Engineer: The target is a bacterial molybdopterin synthase sulfur carrier subunit: MKIKVKGYFTLRKAMDNKAVLEIEMKNASLGDVLKDLSNRFGEGFSDLIFDPKTKEVKNHILILVNGRHYIFLPKRLATELKEGDEVALFPQIAGG

The starting antibody Fv, numbered sequentially along each chain, is: VH: EVQLVQSGAEVKKPGASVKVSCKASGYTFTSYSIHWVRQAPGQGLEWIGGINPENGKTIYRRKFQGRVTMTADTSTSTVYMELSSLRSEDTAVYYCAREDPLYLDYWGQGTLVTVSS VL: DVQVTQSPSSLSASVGDRVTITCRSSQSVEFAPGFYPLSWYLHKPGKAPQLLIYEASNRASGVPDRFSGSGSGTDFTLTISSLQPEDFATYYCMQVDDESLTFGQGTKVEIK

Predicted structure:
């Protein structure tokens, strides 16, 4: 299935300045997508998203699945994605 | 309760520099970026730039690039904004404000900077 | 760079009036479907600005429900359903884009 990923601000820079990245994954959760992105872009990406000690998503990182905050989805990071789903990632505007 | 407490009023001559402080409390300082916004007399709000205190990275409005420097001291939970080569047009109230992603949720009390000859 | 224009520049109103303020961006910034990084602030002389609305339509904590935000694309509206004495102030919208924050020029709400 194809997933669209949009990173903003410093995350866009960490994703090679692509406005929209399409990734091909089989059965994937939101968490699986974030891991795939971390593998593609390295610590420059993962350090913006994840707390290095807890490995949890940092406070005030905004992650939207089709425009909806992942924290309001029943399975949060375990949310299964579907063909054509869009994931948007926001760090802080200043210095993300 | 989140608080941003700024340093006191400053009077400067043209060509000088000013450094305004913003001390944060009531939250995890390194988890939120701080922005600076000013209001000149009779004018609206104008964004200057911001800093992420976790890594010290900054973003500046193009108009201020080269004249503004923002720094953070995590040991005192304080951000600083220094504006150099002051002109009379820089007379304004300067506010610091905390960023919760994509908006400014808490603001400092403001610091009046007066630039006069 | 996104340009942001508010209207009206000022208005006079009485307590109890319904007030509508508009904010127009030169281009739409929709970061995700239905997600607009536009916020509204209240500002009184000698006081810090106060966040009222974020993400176009969400009330900030402690903001009375007489304040509401709406809009999409390039056009956004702040509505005060029944103006109170403490609501006489200048109101600003703020648009976020990829590299900057841009305030509207402000709308001053004055007592009639």
């Amino acid at each position: 299935m194809k997933i669209k990923v949009k990173g903003y601000f410093t995350l866009r820079k960490a994703m090679d300045n692509k406005a929209v990245l399409e990734i091909e994954m089989k059965n994937a959760s939101l968490g699986d997508v974030l891991k795939d992105l971390s593998n593609r872009f390295g610590e420059g990406f993962s350090d913006l998203i994840f707390d290095p000690k807890t490995k949890e998503v940092k406070n005030h990182i905004l992650i939207l699945v089709n425009g909806r905050h992942y924290i309001f989805l029943p399975k949060r990071l375990a949310t299964e994605l579907k063909e054509g789903d869009e994931v948007a990632l926001f760090p802080q505007i200043a210095g993300g | 309760e989140v608080q941003l407490v700024q340093s006191g009023a400053e009077v400067k001559k043209p060509g000088a520099s000013v450094k305004v402080s913003c001390k944060a409390s009531g939250y995890t300082f390194t988890s939120y970026s701080i922005h600076w916004v000013r209001q000149a007399p009779g004018q609206g709000l104008e964004w200057i730039g911001g800093i992420n205190p976790e890594n010290g990275k900054t973003i500046y409005r193009r108009k201020f690039q080269g004249r503004v420097t923002m720094t953070a001291d995590t040991s005192t939970s304080t951000v600083y904004m220094e504006l150099s080569s002051l002109r009379s047009e820089d007379t304004a109230v300067y506010y610091c404000a905390r960023e919760d992603p994509l908006y400014l949720d808490y603001w400092g009390q403001g610091t009046l900077v007066t630039v006069s000859s | 760079d996104v340009q942001v224009t508010q209207s009206p520049s000022s208005l006079s109103a009485s307590v109890g009036d319904r007030v509508t303020i508009t904010c127009r961006s030169s281009q739409s910034v929709e970061f995700a479907p239905g997600f607009y990084p536009l916020s509204w602030y209240l500002h009184k002389p000698g006081k810090a600005p106060q966040l009222l609305i974020y993400e176009a339509s969400n009330r900030a904590s402690g903001v009375p429900d007489r304040f509401s935000g709406s809009g999409s694309g390039t056009d956004f509206t702040l509505t005060i359903s029944s103006l109170q004495p403490e609501d006489f102030a200048t109101y600003y919208c703020m648009q976020v884009d990829d590299e900057s924050l841009t305030f509207g020029q402000g709308t001053k709400v004055e007592i009639k």

Analyst: Every structure and outcome here is a computed prediction, not a laboratory measurement.

Engineer: Is mutating VH Asn55 to Asp, Lys57 to Tyr and Glu99 to Ser favourable for binding?

Analyst: No, it is predicted to be very unfavourable. Originally, VH Asn55 and Lys57 touch target Gly95, while VH Glu99 lies against target Gln92 and Ile93 and hydrogen-bonds to the backbone of Ile93 and Ala94. The variant has no reliable pose, and no single mutation can be blamed.

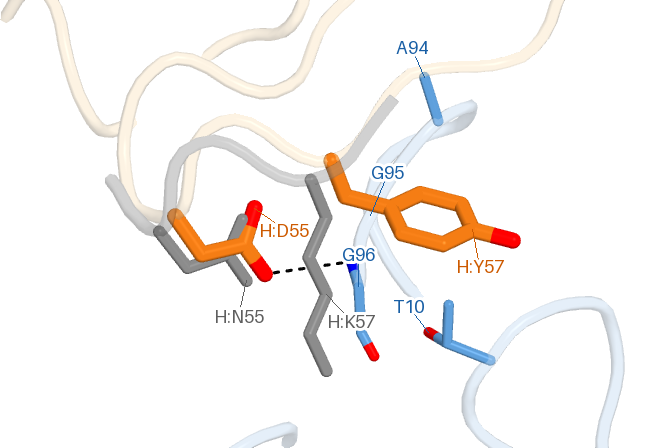
VH Asn55 to Asp and Lys57 to Tyr near target Ala94, Gly95 and Gly96, with old side chains gray, new ones orange and target residues blue. Here and below, any dashes link polar atoms that lie close in one sampled model; the discussion ignores those that don't recur across predictions.

Engineer: Should VH Glu99 to Asp be avoided?

Analyst: Yes, predicted binding drops sharply, and the complex cannot be placed with confidence. Asp keeps the charge but is one carbon shorter, so this CDR-H3 position probably needs Glu's reach to meet the target backbone.

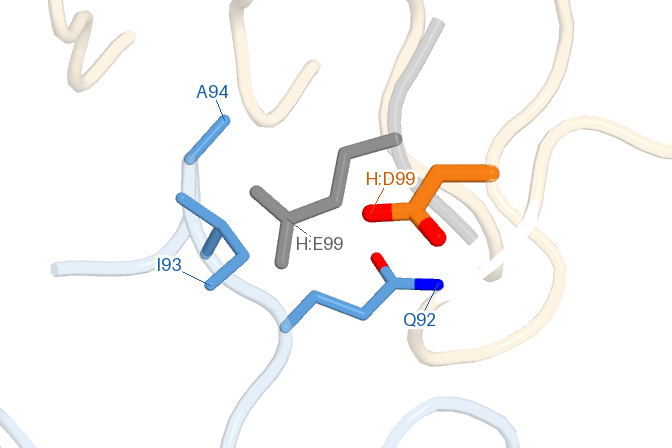
VH Glu99 to Asp beside target Gln92, Ile93 and Ala94.

Engineer: Does VL Phe31 to Val with Phe35 to Trp raise, lower or preserve binding?

Analyst: It lowers predicted binding. In CDR-L1, Phe31 nestles against target Tyr8, Phe9 and Phe90, and VL Phe35 covers target Leu62 and Leu64. Shrinking one and enlarging the other may spoil that hydrophobic fit, but the new pose is too uncertain to tell.

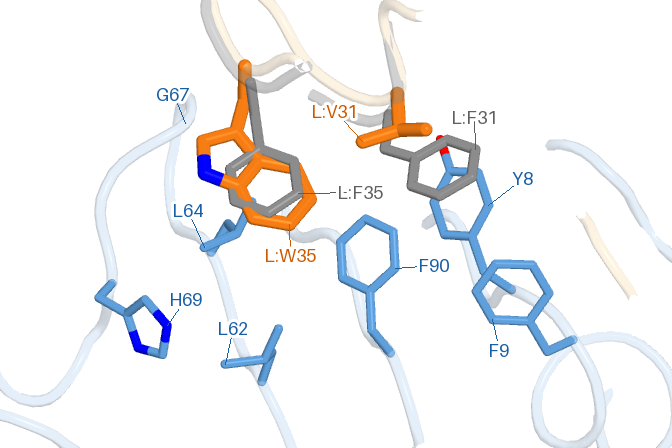
VL Phe31 to Val and Phe35 to Trp near target Tyr8, Phe9, Leu62, Leu64 and Phe90.

Engineer: With VH Ser33 to Thr, VH Asn52 to Asp and VL Ala32 to Arg, would the binder hold on more firmly?

Analyst: No, far less firmly, as modelled. VH Ser33 hydrogen-bonds to target Gln92 and Ala94, VH Asn52 to target Gly95, and VL Ala32 just grazes the surface around target Leu64. No dependable pose emerges; crowding or the new charges could be responsible.

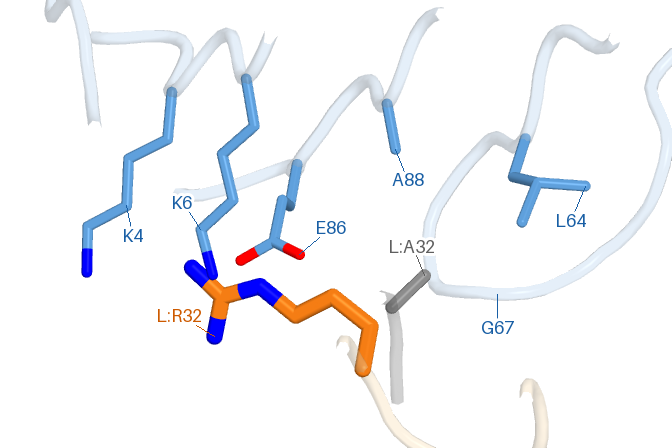
VL Ala32 to Arg, laid onto the earlier design's pose, near target Leu64, Gly67, Glu86 and Ala88.

Engineer: Relative to the running best, still the starting design, would VH Pro101 to His be expected to raise or lower binding?

Analyst: Raise it greatly, by prediction, so this becomes the running best. Pro touches only target His60. His keeps that contact, reaches target Leu62 and hydrogen-bonds to the backbone of target Asn59, while VH Leu102 also meets that leucine. A ring that can both pack and hydrogen-bond seems to suit this partly polar spot.

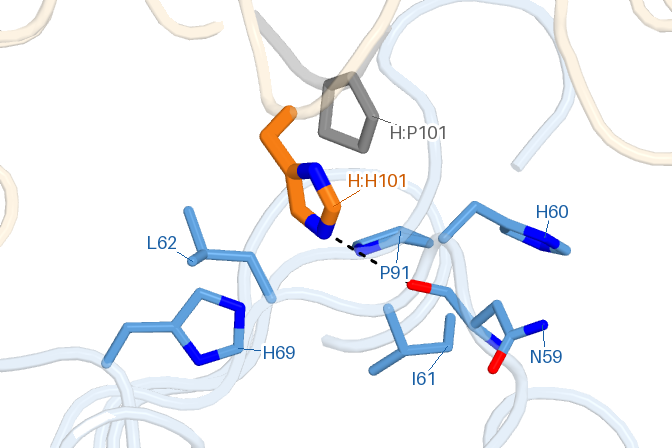
VH Pro101 to His beside target Asn59, His60 and Leu62.

Engineer: Is the combination of VL Phe31 to Pro, Asp97 to Asn and Asp98 to Gly favourable?

Analyst: No, the prediction is unfavourable. Pro retains target Tyr8 and Phe90 but loses Phe9, which VL position 97 only brushes before and after. Gly gives up the salt bridge from VL Asp98 to target Arg12. Some VH packing also disappears, and the causes cannot be separated.

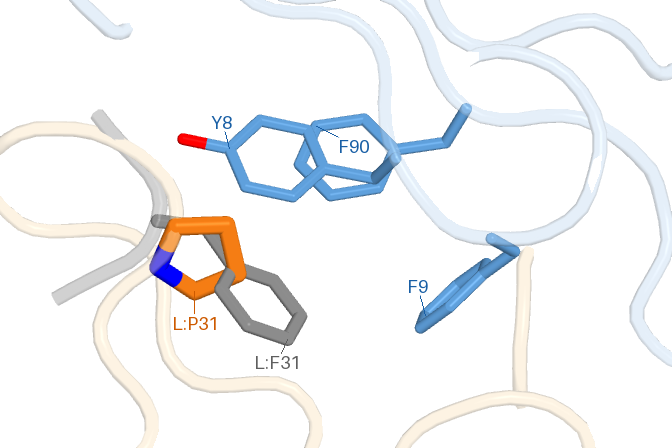
VL Phe31 to Pro beside target Tyr8, Phe9 and Phe90.

Engineer: Should VH Ser33 to Ala be avoided?

Analyst: Not necessarily; it is predicted to be neutral, and the running best stays. Ala loses the hydroxyl's hydrogen bonds to target Gln92 and Ala94 but keeps the packing and backbone bond with Gln92. The hydroxyl appears dispensable.

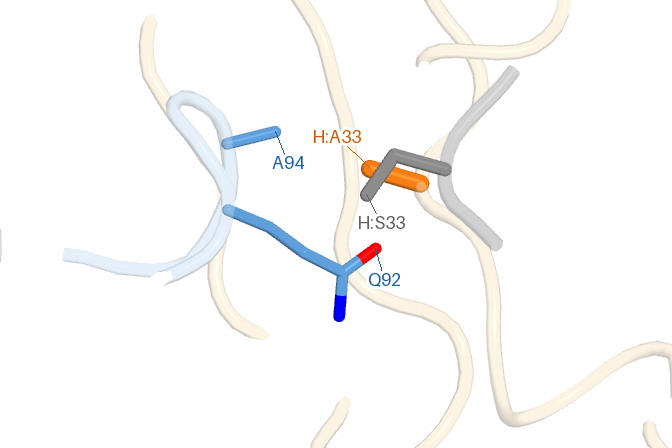
VH Ser33 to Ala beside target Gln92 and Ala94.

Engineer: Does VL Phe31 to Trp raise, lower or preserve binding?

Analyst: It lowers computed binding. Trp keeps its backbone bond to target Tyr8 and still touches Phe9 and Phe90, but no longer rests against Tyr8. The salt bridge to target Arg12 also goes. The double ring may be too bulky for this aromatic cluster.

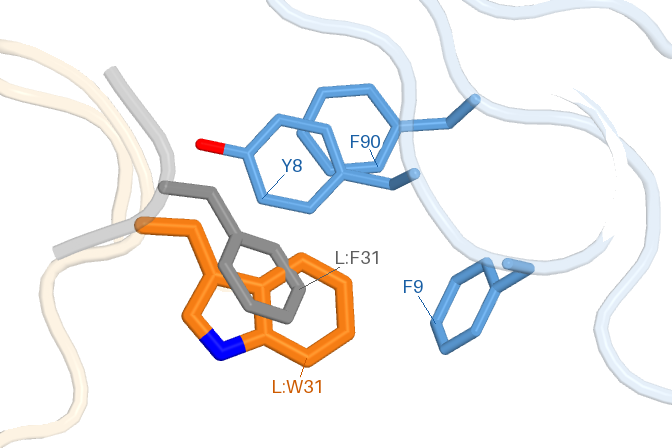
VL Phe31 to Trp beside target Tyr8, Phe9 and Phe90.

Engineer: With VL Phe31 to Met instead, would the binder hold on more firmly?

Analyst: Yes, more firmly in the prediction, making this the running best. Met keeps the backbone bond and packs against target Tyr8 and Phe90, though not Phe9. VL Phe35 gains target Phe90, and the VH hydrogen bonds to target Gln92 rearrange. Met's flexibility may let its neighbours settle; the earlier Pro makes the same direct contacts, so those alone don't explain the gain.

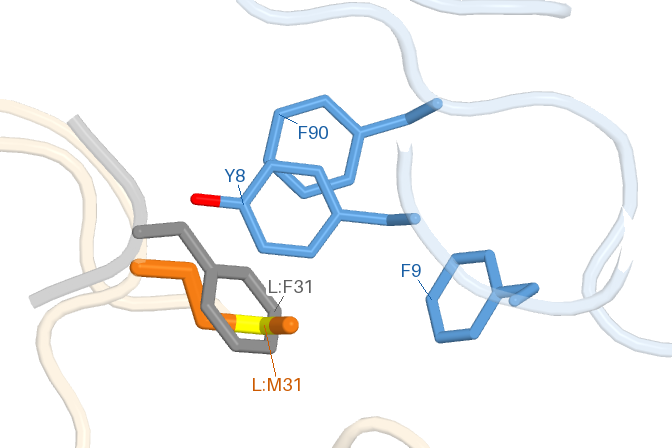
VL Phe31 to Met beside target Tyr8, Phe9 and Phe90.

Engineer: Against that running best, would VL Asp97 to Ile be expected to raise or lower binding?

Analyst: Lower it, the prediction suggests. Asp only skims target Phe9, and Ile makes no lasting contact. Elsewhere, the bonds to target Gln92 shift back, VH Leu102 loses target Leu62, and VL Glu99 gains target Phe9. The effect may be indirect, through the shape of CDR-L3.

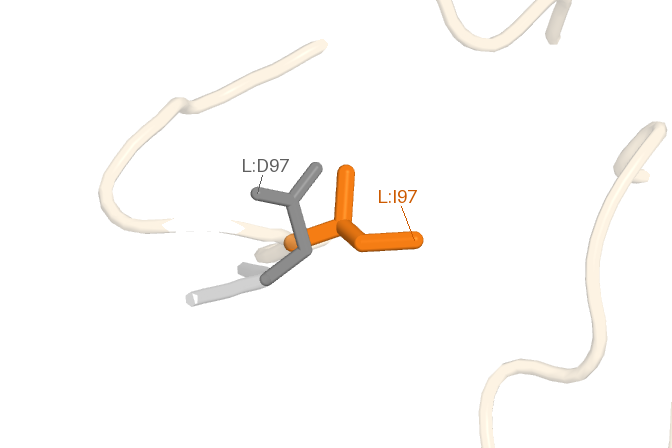
VL Asp97 to Ile, with no target residue close enough to draw.

Engineer: Is VH Ser31 to Asp a favourable change?

Analyst: It is modelled as neither favourable nor harmful, and is not kept. Its backbone still bonds to target Gln92 and now to His60 too, but neither bond uses the new side chain.

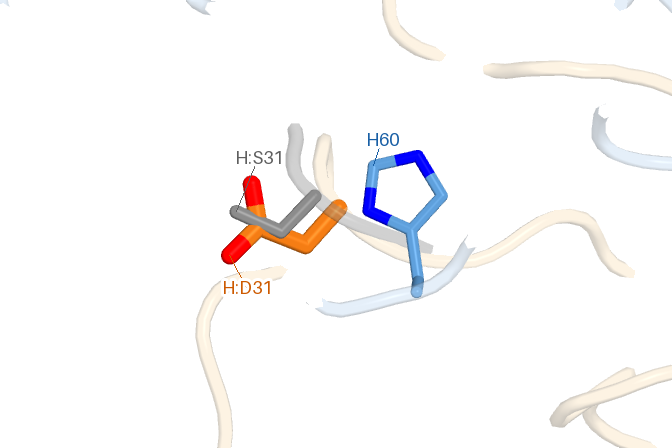
VH Ser31 to Asp beside target His60.

Engineer: Should VH Ser31 to Asn be avoided?

Analyst: Not necessarily; predicted binding is about the same, so Ser stays. Asn keeps the backbone bond to target Gln92 and adds packing against target His60. An extra contact need not bring an advantage.

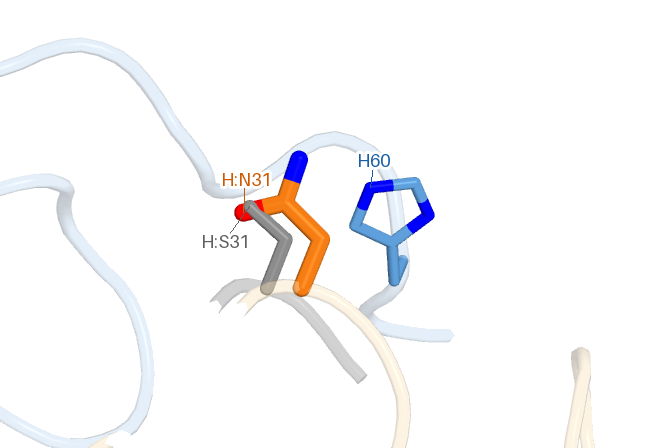
VH Ser31 to Asn beside target His60.

Engineer: Does VH Ser33 to Ala with VL Pro33 to Lys raise, lower or preserve binding?

Analyst: It raises predicted binding, and both join the running best. VL Pro33 lies against target Asn66 and Glu86. Lys still touches Asn66, and its backbone bonds to target Gly67 and Glu86. VH Ala33 trades the hydroxyl's bonds for packing and a backbone bond with target Gln92. Since Ala alone is neutral in an earlier background, Lys is the likelier contributor, perhaps because replacing Pro frees a backbone NH.

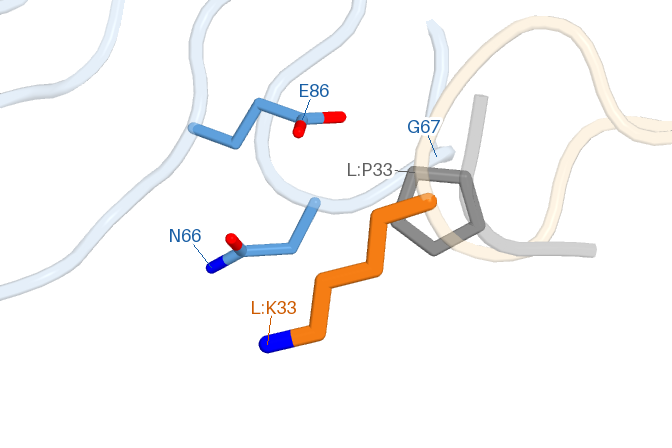
VL Pro33 to Lys beside target Asn66, Gly67 and Glu86.

Engineer: With VH Lys57 to Ala, would the binder hold on more firmly?

Analyst: No, about as firmly as before, by prediction, and the running best is unchanged. Ala touches target Gly95 as Lys does, so the long charged side chain seems to add little.

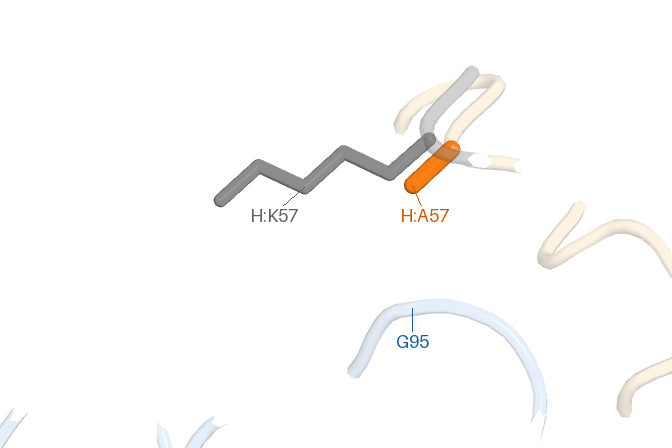
VH Lys57 to Ala beside target Gly95.

Engineer: Would VH Lys57 to Ala together with VL Gly34 to Asn and VL Ser100 to Leu be expected to raise or lower binding?

Analyst: Raise it, as modelled, and all three enter the running best. Where Gly has no stable contact, VL Asn34 hydrogen-bonds to the backbone of target Asn66. VH Ala57 now only grazes target Gly95, and VL position 100 has no steady contact either way. VL Met31 and Glu99 gain target Phe9, while the salt bridge to target Arg12 is lost. The new hydrogen bond is a plausible cause, but is not isolated.

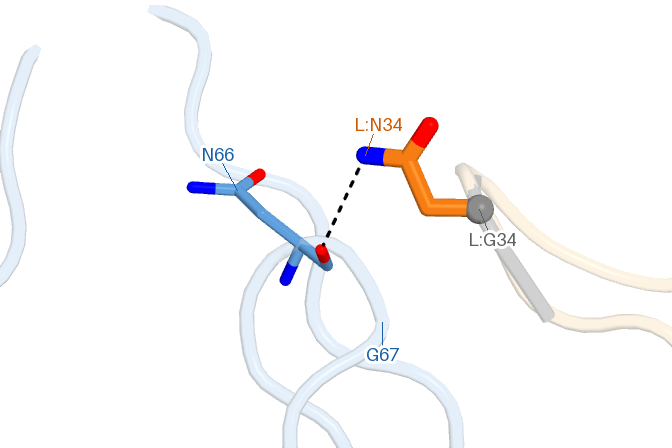
VL Gly34 to Asn beside target Asn66 and Gly67.

Engineer: Is VL Leu101 to Ile favourable?

Analyst: It is computed to be neutral, so Leu stays. Both rest against target Ile93, which apparently accepts either hydrophobic shape.

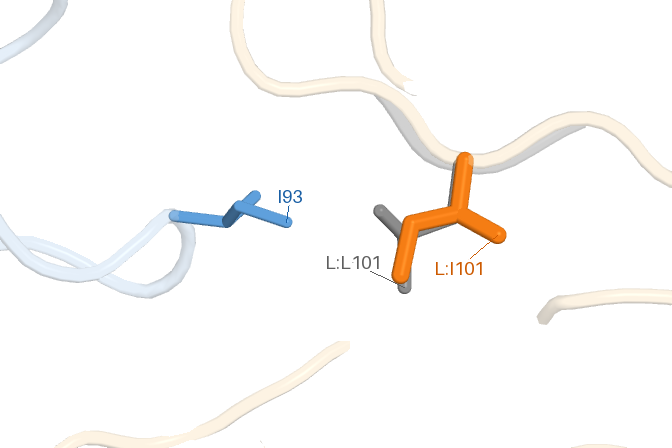
VL Leu101 to Ile beside target Ile93.

Engineer: Should VL Phe35 to Ile be avoided?

Analyst: Yes, predicted binding falls steeply. Phe spans target Leu62, Leu64 and Phe90. Ile keeps the latter two and adds target Gly67 but loses Leu62, and VL Ala32 loses target Phe90. A broad, flat ring probably covers this hydrophobic strand surface better than a short, branched chain.

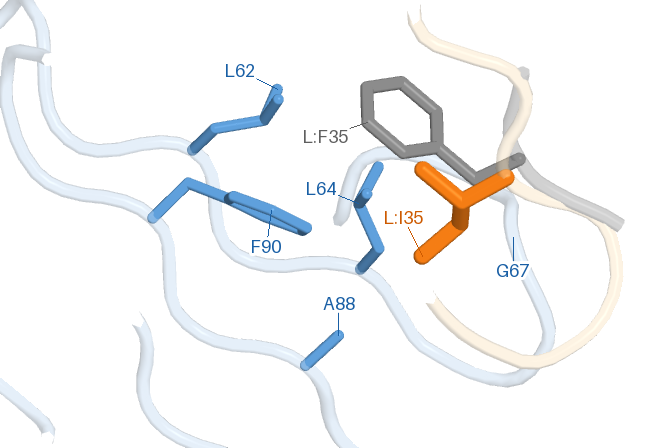
VL Phe35 to Ile near target Leu62, Leu64, Gly67 and Phe90.

Engineer: Which design is best overall?

Analyst: It carries VH Ser33 to Ala, Lys57 to Ala and Pro101 to His, with VL Phe31 to Met, Pro33 to Lys, Gly34 to Asn and Ser100 to Leu. Its interface is confidently modelled, and it is predicted to bind far better than the start: VH: EVQLVQSGAEVKKPGASVKVSCKASGYTFTSYAIHWVRQAPGQGLEWIGGINPENGATIYRRKFQGRVTMTADTSTSTVYMELSSLRSEDTAVYYCAREDHLYLDYWGQGTLVTVSS VL: DVQVTQSPSSLSASVGDRVTITCRSSQSVEMAKNFYPLSWYLHKPGKAPQLLIYEASNRASGVPDRFSGSGSGTDFTLTISSLQPEDFATYYCMQVDDELLTFGQGTKVEIK

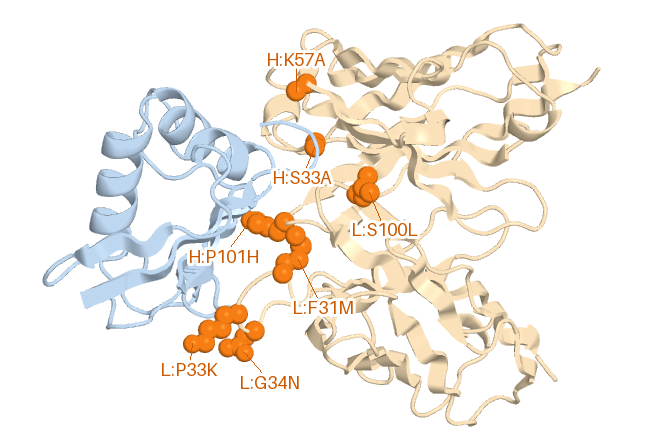
The final complex, with the target pale blue, the binder pale orange and side chains that differ from the start as orange spheres.

Engineer: What does this target want from a binder?

Analyst: The predictions favour Glu at VH 99, reaching the backbone of target Ile93, with VH His35, VH Leu102, VL Val96 and VL Leu101 packed around that residue. They favour His at VH 101 against target Asn59, His60 and Leu62. For the hydrophobic surface of target Tyr8, Phe9, Leu62, Leu64 and Phe90, they prefer flexible Met at VL 31 and Phe at VL 35. VL Lys33 and Asn34 add hydrogen bonds around target Asn66 and Gly67, though their support comes only from combined mutations.

VH 31, 33 and 57 and VL 101 tolerate the single mutations tried. The predictions argue against shortening VH Glu99, placing Trp at VL 31, or placing Ile at VL 35 or 97, even though that last position hardly meets the target.